Student: The target is a GAF domain-containing protein from Sphingomonas.

Target sequence: MIRSGALTLFQRQAFTPILEVIRNELNSDAAGITIIYEESAFIIAASGFPVGRYNRSDSFCAHAILQSEELMIVPDLREDDRFSSHSTVDRRDGFRFYAGMQLLDDDRMPLGALWVIDKHPRDSLSNAEIACLRRVSQAVTAMMRRHAAVTVE

Starting binder: RRPYPYPSVAEAIYHAFLVPLRHGDAEAVEDALVIFAPYFRPEALRELRSFLRGVIGRGLDPDSPEFEAEAERLRRFLRENVAEDSEEARALQ

Predicted complex (target, then binder):
């Protein structure tokens, strides 16, 4: 099955206002939900960043799903050898900070990430901000699962 | 910092509830309640939950004037009950 950007209209409409609140709560320039499948990274909903299909090799979230910890924090993307040459980072008005919380299915398999990015570096997130990302990632994953009409191919 | 696309946090939360409400999706309404619980005093959250369950239970046509009236009640409730500065308020608590 494909966990693609072929999100139902309902899911994109429901997730977008949630992401707007998250972007405000974490004081970030953008927030989104990315699903990783095969060689694609699908931003299925976002605030402050375009939705759509991206190459997995270009995705910060592709790295977030590979680590054992559910939360990946990159305090400054320009100082990280994995990301410093990325087109959204290596530019005058580029992104500096990334935080991604894994979206875990019932088997604790990471499907993708709920993420925020910012144009200013940040050392970390507060415990309240981490709790917010965790709470929302669990609820979003539950919503996606119940609307399992999402096409997987 | 990018401009917030809604006039307030309460307005964004209104839209987050409105979408599942228009679809009669009680489970998605409960998920939204979990997501936004920190923005409400416990009494307000209980009142909101009861209101939303009541609207769902009526099975209103989302294009009807009756649904529009309930959506407007929801908007007013959220304007009056959502913590305006939840990041700062939570940091001080």
């Amino acid at each position: 099955m494909i966990r693609s950007g072929a999100l139902t209209l309902f899911q994109r409409q429901a997730f977008t206002p949630i992401l707007e609140v998250i972007r405000n709560e974490l004081n970030s320039d953008a927030a989104g939900i990315t699903i990783i499948y095969e060689e694609s990274a699908f931003i299925i909903a976002a605030s402050g960043f375009p939705v759509g299909r991206y190459n997995r090799s270009d995705s910060f979230c592709a790295h977030a799903i590979l680590q054992s910890e559910e939360l990946m924090i990159v305090p400054d993307l320009r100082e990280d050898d994995r990301f410093s040459s990325h087109s959204t980072v290596d530019r005058r008005d580029g992104f500096r900070f990334y935080a991604g919380m894994q979206l875990l299915d019932d088997d604790r398999m990471p499907l993708g990430a709920l993420w925020v990015i910012d144009k200013h570096p940040r050392d970390s997130l507060s415990n309240a901000e981490i709790a917010c990302l965790r709470r929302v990632s669990q609820a979003v994953t539950a919503m996606m699962r119940r609307h399992a009409a999402v096409t997987v191919e | 910092r990018r401009p917030y696309p809604y006039p307030s946090v309460a307005e964004a939360i209104y839209h987050a509830f409105l979408v599942p409400l228009r679809h009669g999706d009680a489970e998605a309404v409960e998920d939204a309640l979990v997501i936004f619980a920190p923005y409400f005093r416990p009494e307000a959250l209980r009142e909101l939950r009861s209101f939303l369950r009541g609207v769902i239970g009526r099975g209103l046509d989302p294009d009807s004037p009756e649904f529009e009236a309930e959506a407007e009640r929801l908007r007013r409730f959220l304007r009056e009950n959502v913590a305006e500065d939840s990041e700062e308020a939570r940091a001080l608590q």

All structures and binding changes here are computational predictions, not measurements.

Is the binder improved by asparagine in place of Ala12 and threonine in place of Asp85?

Tutor: Yes, a predicted improvement, making this variant the incumbent. Ala12 only grazes target Pro17 and Val21, whereas the longer asparagine rests against Pro17 and Glu20. Thr85 removes a negative charge near target Glu25, and binder residues 84 and 86 gain backbone hydrogen bonds to target Asn24 and Glu25. Either substitution could be responsible.

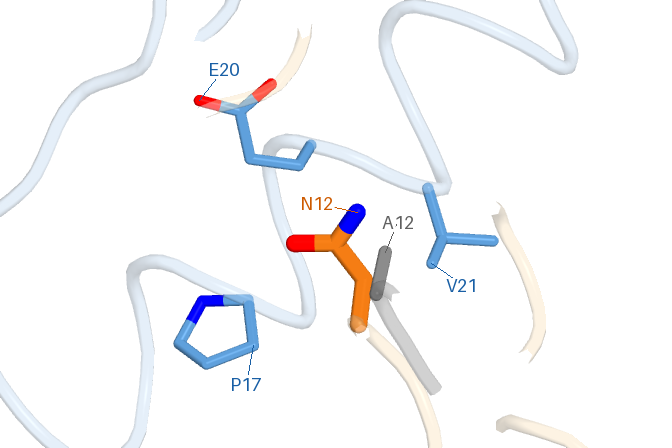
Asparagine in place of Ala12 beside target Pro17, Glu20 and Val21, with the old side chain gray, the new one orange and target residues blue. In every panel, a dashed line is a polar contact in that particular model; some don't hold up in repeat predictions, and the text doesn't count them.

Student: What happens with phenylalanine in place of Tyr39 and valine in place of Thr85?

Tutor: Predicted binding decreases sharply. Tyr39 touches target Val21 and hydrogen-bonds to Glu25. Phenylalanine, lacking the hydroxyl, loses that bond and settles against target Ile18, Val21 and Val136 as the pose shifts. The extra hydrophobic contact may not repay the lost bond, though Val85, which skims target Glu25, could share the blame.

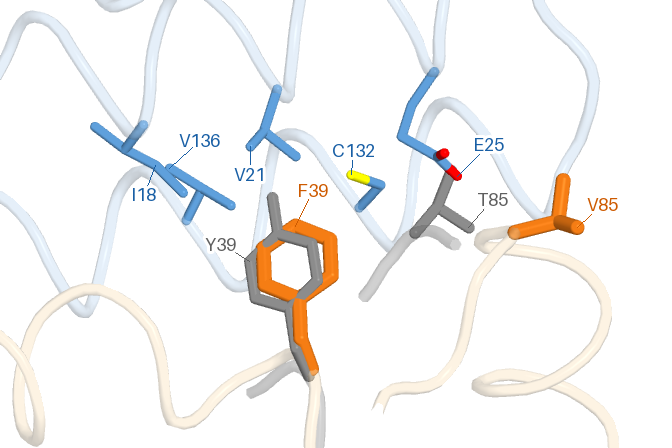
Phenylalanine in place of Tyr39 and valine in place of Thr85, with target Ile18, Val21, Glu25 and Val136, the old binder overlaid on the new pose.

Student: How do you rate glutamine in place of Glu27 and valine in place of Pro38?

Tutor: Very harmful, according to the prediction. In the incumbent, Glu27 forms a salt bridge with target Arg146, and Pro38 lies against target Arg135. The variant cannot be placed reliably, so its contacts offer no explanation. Losing the charge or reshaping the second helix might matter.

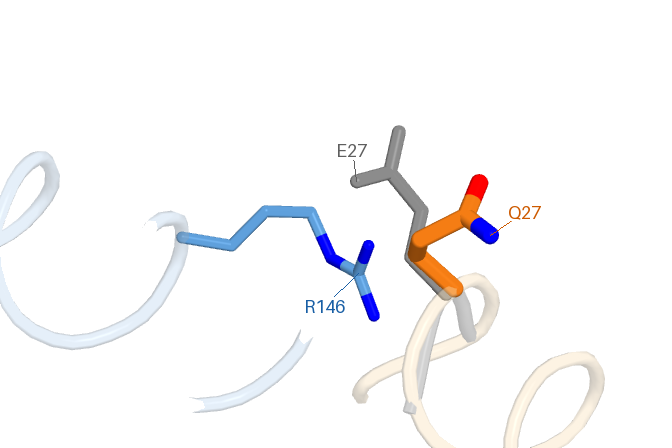
Glutamine in place of Glu27 near target Arg146, with the variant overlaid on the incumbent's pose.

Student: What do asparagine in place of Pro3 and leucine in place of Pro5 do to the strength of the complex?

Tutor: They strengthen it in the model, and both are kept. Pro5 leans on target Glu20, while Leu5 makes a backbone hydrogen bond to it, plausibly because leucine has the backbone NH that proline lacks. Position 3 goes from a backbone hydrogen bond with target Arg23 to a faint touch.

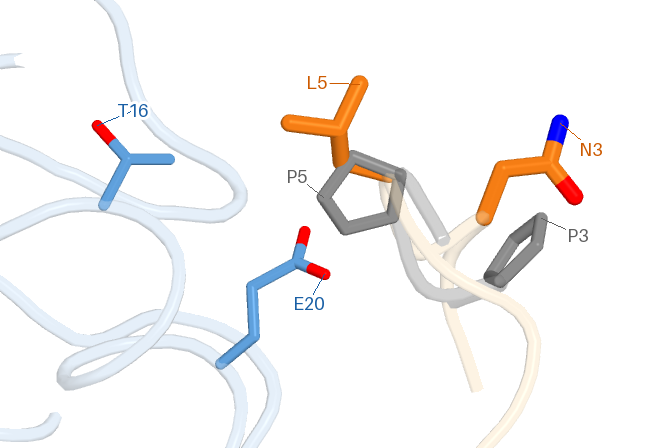
Leucine in place of Pro5 and asparagine in place of Pro3, with target Thr16 and Glu20.

Student: Would aspartate in place of Glu84 and valine in place of Thr85 make the binder better?

Tutor: Probably not; it is predicted to be much worse. Position 84 loses its backbone hydrogen bond to target Asn24, and binder Ser86 loses its bonds to target Glu25. Val85 hardly reaches the target, so the loop may have been disturbed. Valine here has now accompanied both this drop and an earlier one, but never alone.

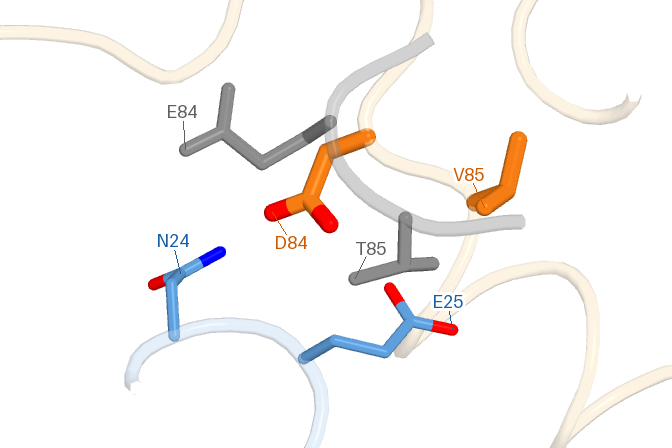
Valine in place of Thr85 and aspartate in place of Glu84, with target Asn24 and Glu25.

Student: Only variants that improve binding qualify. Does one with valine in place of Pro20, arginine in place of His23 and alanine in place of Ser86?

Tutor: It doesn't; computed binding falls a long way. Binder position 20 still brushes target Phe10, and the new arginine lies against that ring as histidine does. The clearest change is that Ala86, with no hydroxyl, loses serine's hydrogen bonding to target Glu25. The binder's first helix also loses contacts with target Pro17, Val21 and Asn24, so the cause may be shared.

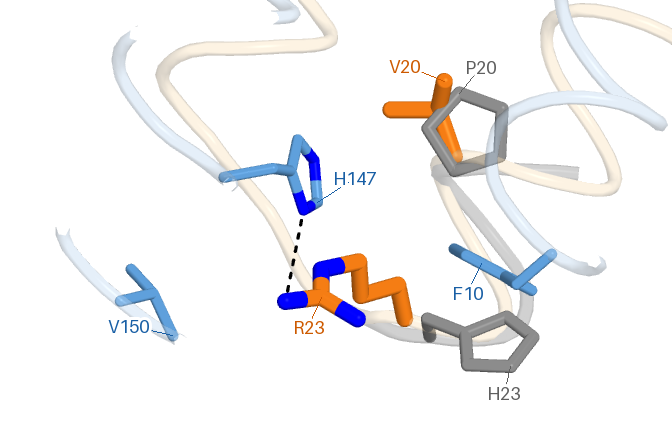
Arginine in place of His23 and valine in place of Pro20, with target Phe10, His147 and Val150.

Student: Is a variant with leucine in place of Tyr4, alanine in place of Asn12 and arginine in place of Tyr39 an improvement on the incumbent?

Tutor: Yes, a predicted improvement, and it takes over. Arg39 replaces tyrosine's hydrogen bond to target Glu25 with a salt bridge and adds a hydrogen bond to Asn24. A long, positive side chain seems to suit this acidic spot. That may outweigh the losses: Leu4 keeps target Glu20 but not Arg23, the restored Ala12 keeps only target Pro17, and binder Ser86 gives up its earlier bonds to Glu25.

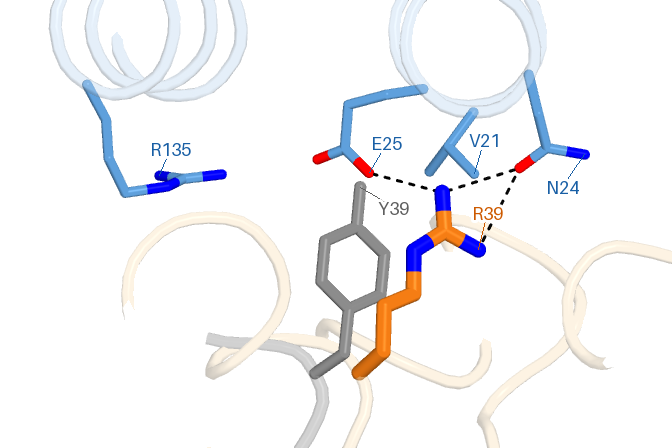
Arginine in place of Tyr39, with target Val21, Asn24, Glu25 and Arg135.

Student: What happens to binding with glycine in place of Ala16 and lysine in place of Glu27?

Tutor: It is expected to decrease greatly. Glycine lacks the methyl group that meets target Pro17, and lysine puts a positive charge where glutamate pairs with target Arg146. Neither new residue holds a steady contact, and the binder sits differently. Charge repulsion and a less stable first helix are both plausible causes.

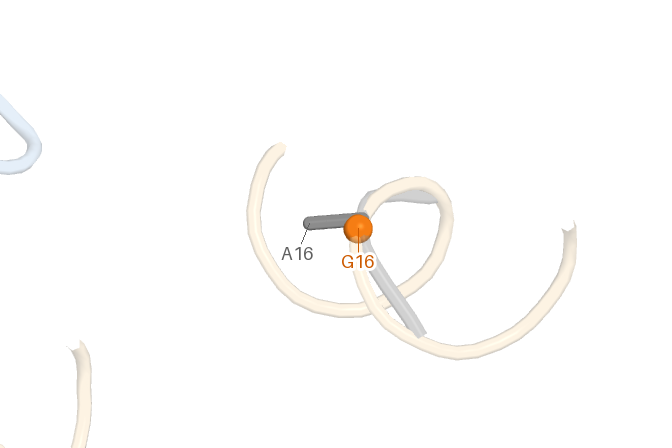
Glycine in place of Ala16, with the old binder overlaid on the new pose.

Student: How would you rate methionine in place of Leu5 and phenylalanine in place of Tyr6?

Tutor: Most likely harmful, as predicted binding is weaker. Both positions keep their backbone hydrogen bonds to target Glu20, and the ring still covers target Pro17 and Glu20. The contacts don't explain the decline.

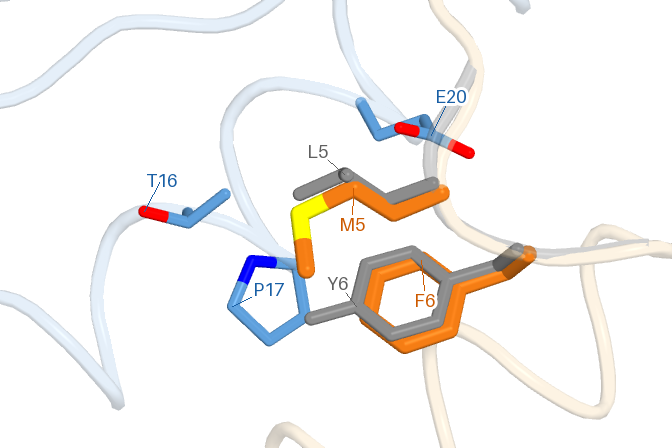
Phenylalanine in place of Tyr6 and methionine in place of Leu5, with target Thr16, Pro17 and Glu20.

Student: What do threonine in place of Tyr6 and tryptophan in place of Glu84 do to the complex?

Tutor: They weaken it severely in the model. Thr6 loses tyrosine's hold on target Pro17 and Glu20, and Trp84 finds no steady partner where glutamate grazes target Asn24. Hydrogen bonds from binder Leu5 and Arg39 disappear too. The tyrosine ring may help seat the whole N-terminal loop.

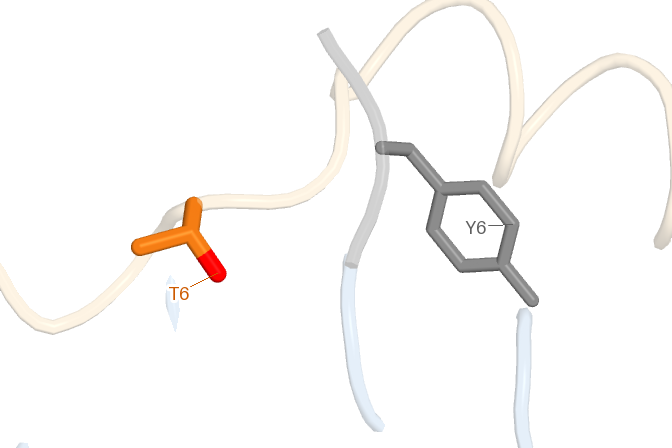
Threonine in place of Tyr6, with the old binder overlaid on the new pose.

Student: Would serine in place of Tyr6 and aspartate in place of Pro38 make a better binder?

Tutor: Probably not; the prediction is far worse. Asp38 turns proline's contact with target Arg135 into a salt bridge, but Ser6 loses the target, and binder Leu4 and Leu5 let go of target Glu20. Again a small residue at position 6 coincides with a loosened loop, although removing Pro38 may also hurt.

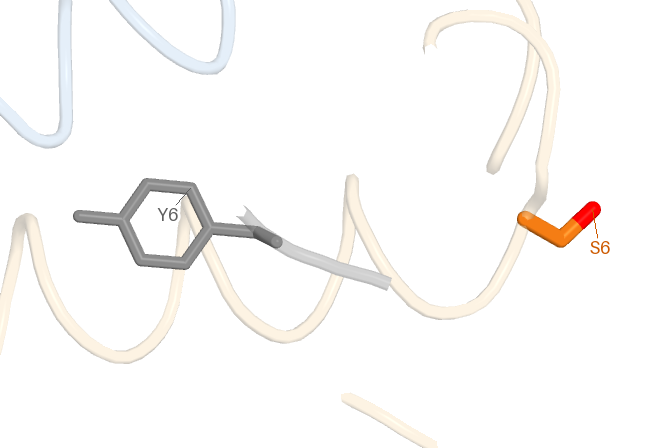
Serine in place of Tyr6, with the old binder overlaid on the new pose.

Student: Does leucine in place of Ala32, with proline in place of Ser86, qualify as a gain?

Tutor: It qualifies; computed binding goes up, and this becomes the incumbent. Ala32 has no lasting contact, whereas leucine reaches target Ile18, extending the hydrophobic patch formed by binder Ile35 and Phe36. Pro86 trades serine's hydrogen bond to the backbone of target Glu25 for close contact with Asn24 and Glu25. A snugger fit at either site could explain the gain.

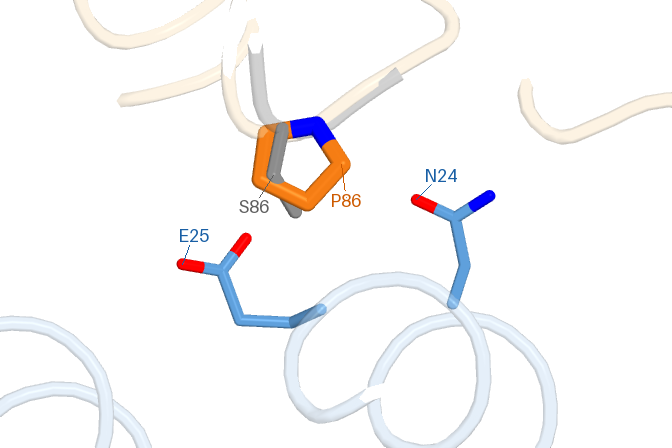
Proline in place of Ser86, with target Asn24 and Glu25.

Student: Do proline in place of Arg2, serine in place of Ala10 and alanine in place of Pro20 improve on the incumbent?

Tutor: No, they are predicted to be roughly equal, so the incumbent stays. Binder positions 2 and 3 lose backbone hydrogen bonds to target Arg23, suggesting those bonds contribute little. Binder position 10 remains out of contact, and position 20 still only skims target Phe10.

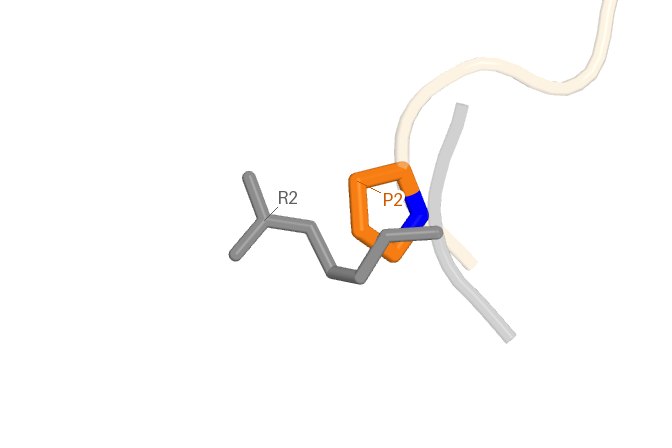
Proline in place of the binder's Arg2.

Student: What happens with valine in place of His23 and aspartate in place of Glu27?

Tutor: Modelled binding stays about level, and neither is kept. Valine meets target Phe10 as histidine does. The shorter Asp27 still touches target Arg146 but loses the salt bridge, so a nearby negative charge may be enough.

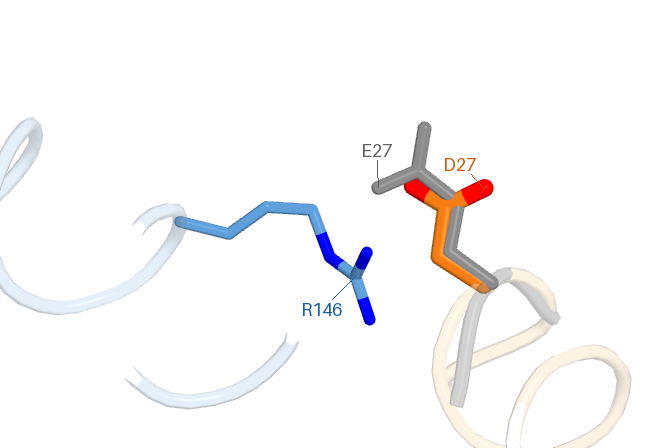
Aspartate in place of Glu27, with target Arg146.

Student: How do you rate leucine in place of Ala12, tyrosine in place of Ile35 and leucine in place of Arg39?

Tutor: Very harmful, by prediction. No reliable pose emerges, so only the old contacts offer clues. Ile35 nestles among target Ile18, Val136 and Ala139, where tyrosine may be too bulky. Leu39 cannot reproduce arginine's polar bonds to target Asn24 and Glu25, and Leu12 adds bulk where alanine just reaches target Pro17 and Val21.

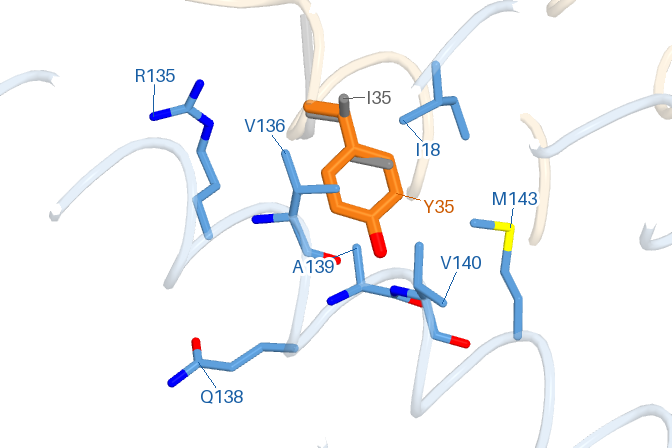
Tyrosine in place of Ile35 near target Ile18, Arg135, Val136 and Ala139, with the variant overlaid on the incumbent's pose.

Student: Which design is best overall?

Tutor: The incumbent carrying Asn3, Leu4, Leu5, Leu32, Arg39, Thr85 and Pro86. It is predicted to bind far better than the starting design, with a confidently modelled interface.

Its sequence: RRNLLYPSVAEAIYHAFLVPLRHGDAEAVEDLLVIFAPRFRPEALRELRSFLRGVIGRGLDPDSPEFEAEAERLRRFLRENVAETPEEARALQ

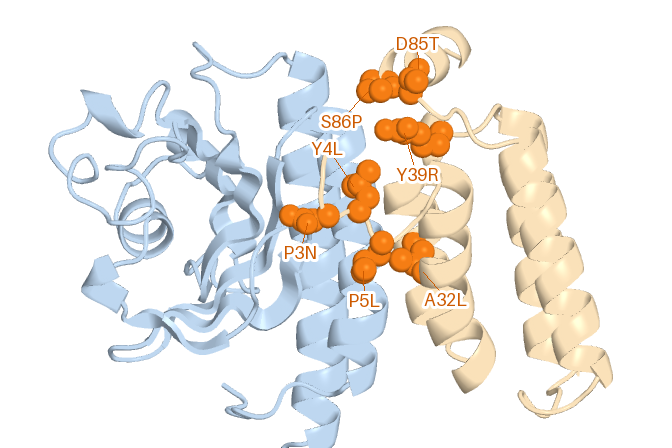
The final complex, with the target pale blue, the binder pale orange and side chains that differ from the start as orange spheres.

Student: What does this target want from a binder?

Tutor: The predictions favor a hydrophobic center with complementary charges at its edges, though each residue's role is inferred because no substitution appears alone. Binder Leu32, Ile35 and Phe36 gather around target Ile18, while Ala16 meets target Pro17 and Val19 covers target Phe10, Gln13 and Ala14.

At one edge, they favor acidic residues at binder positions 27 and 31, facing target Arg146. At the other, they favor arginine at 39 and proline at 86, against target Asn24 and Glu25. The N-terminal loop fares best with Tyr6 over target Pro17 and Glu20, and with backbone hydrogen bonds from positions 5 and 6 to that glutamate.

Binder positions 2, 10, 20 and 23 appear to tolerate some change. The predictions argue against small polar residues at 6, glycine at 16, losing the negative charge at 27, a bulky ring at 35, replacing Pro38, purely hydrophobic side chains at 39 and valine at 85.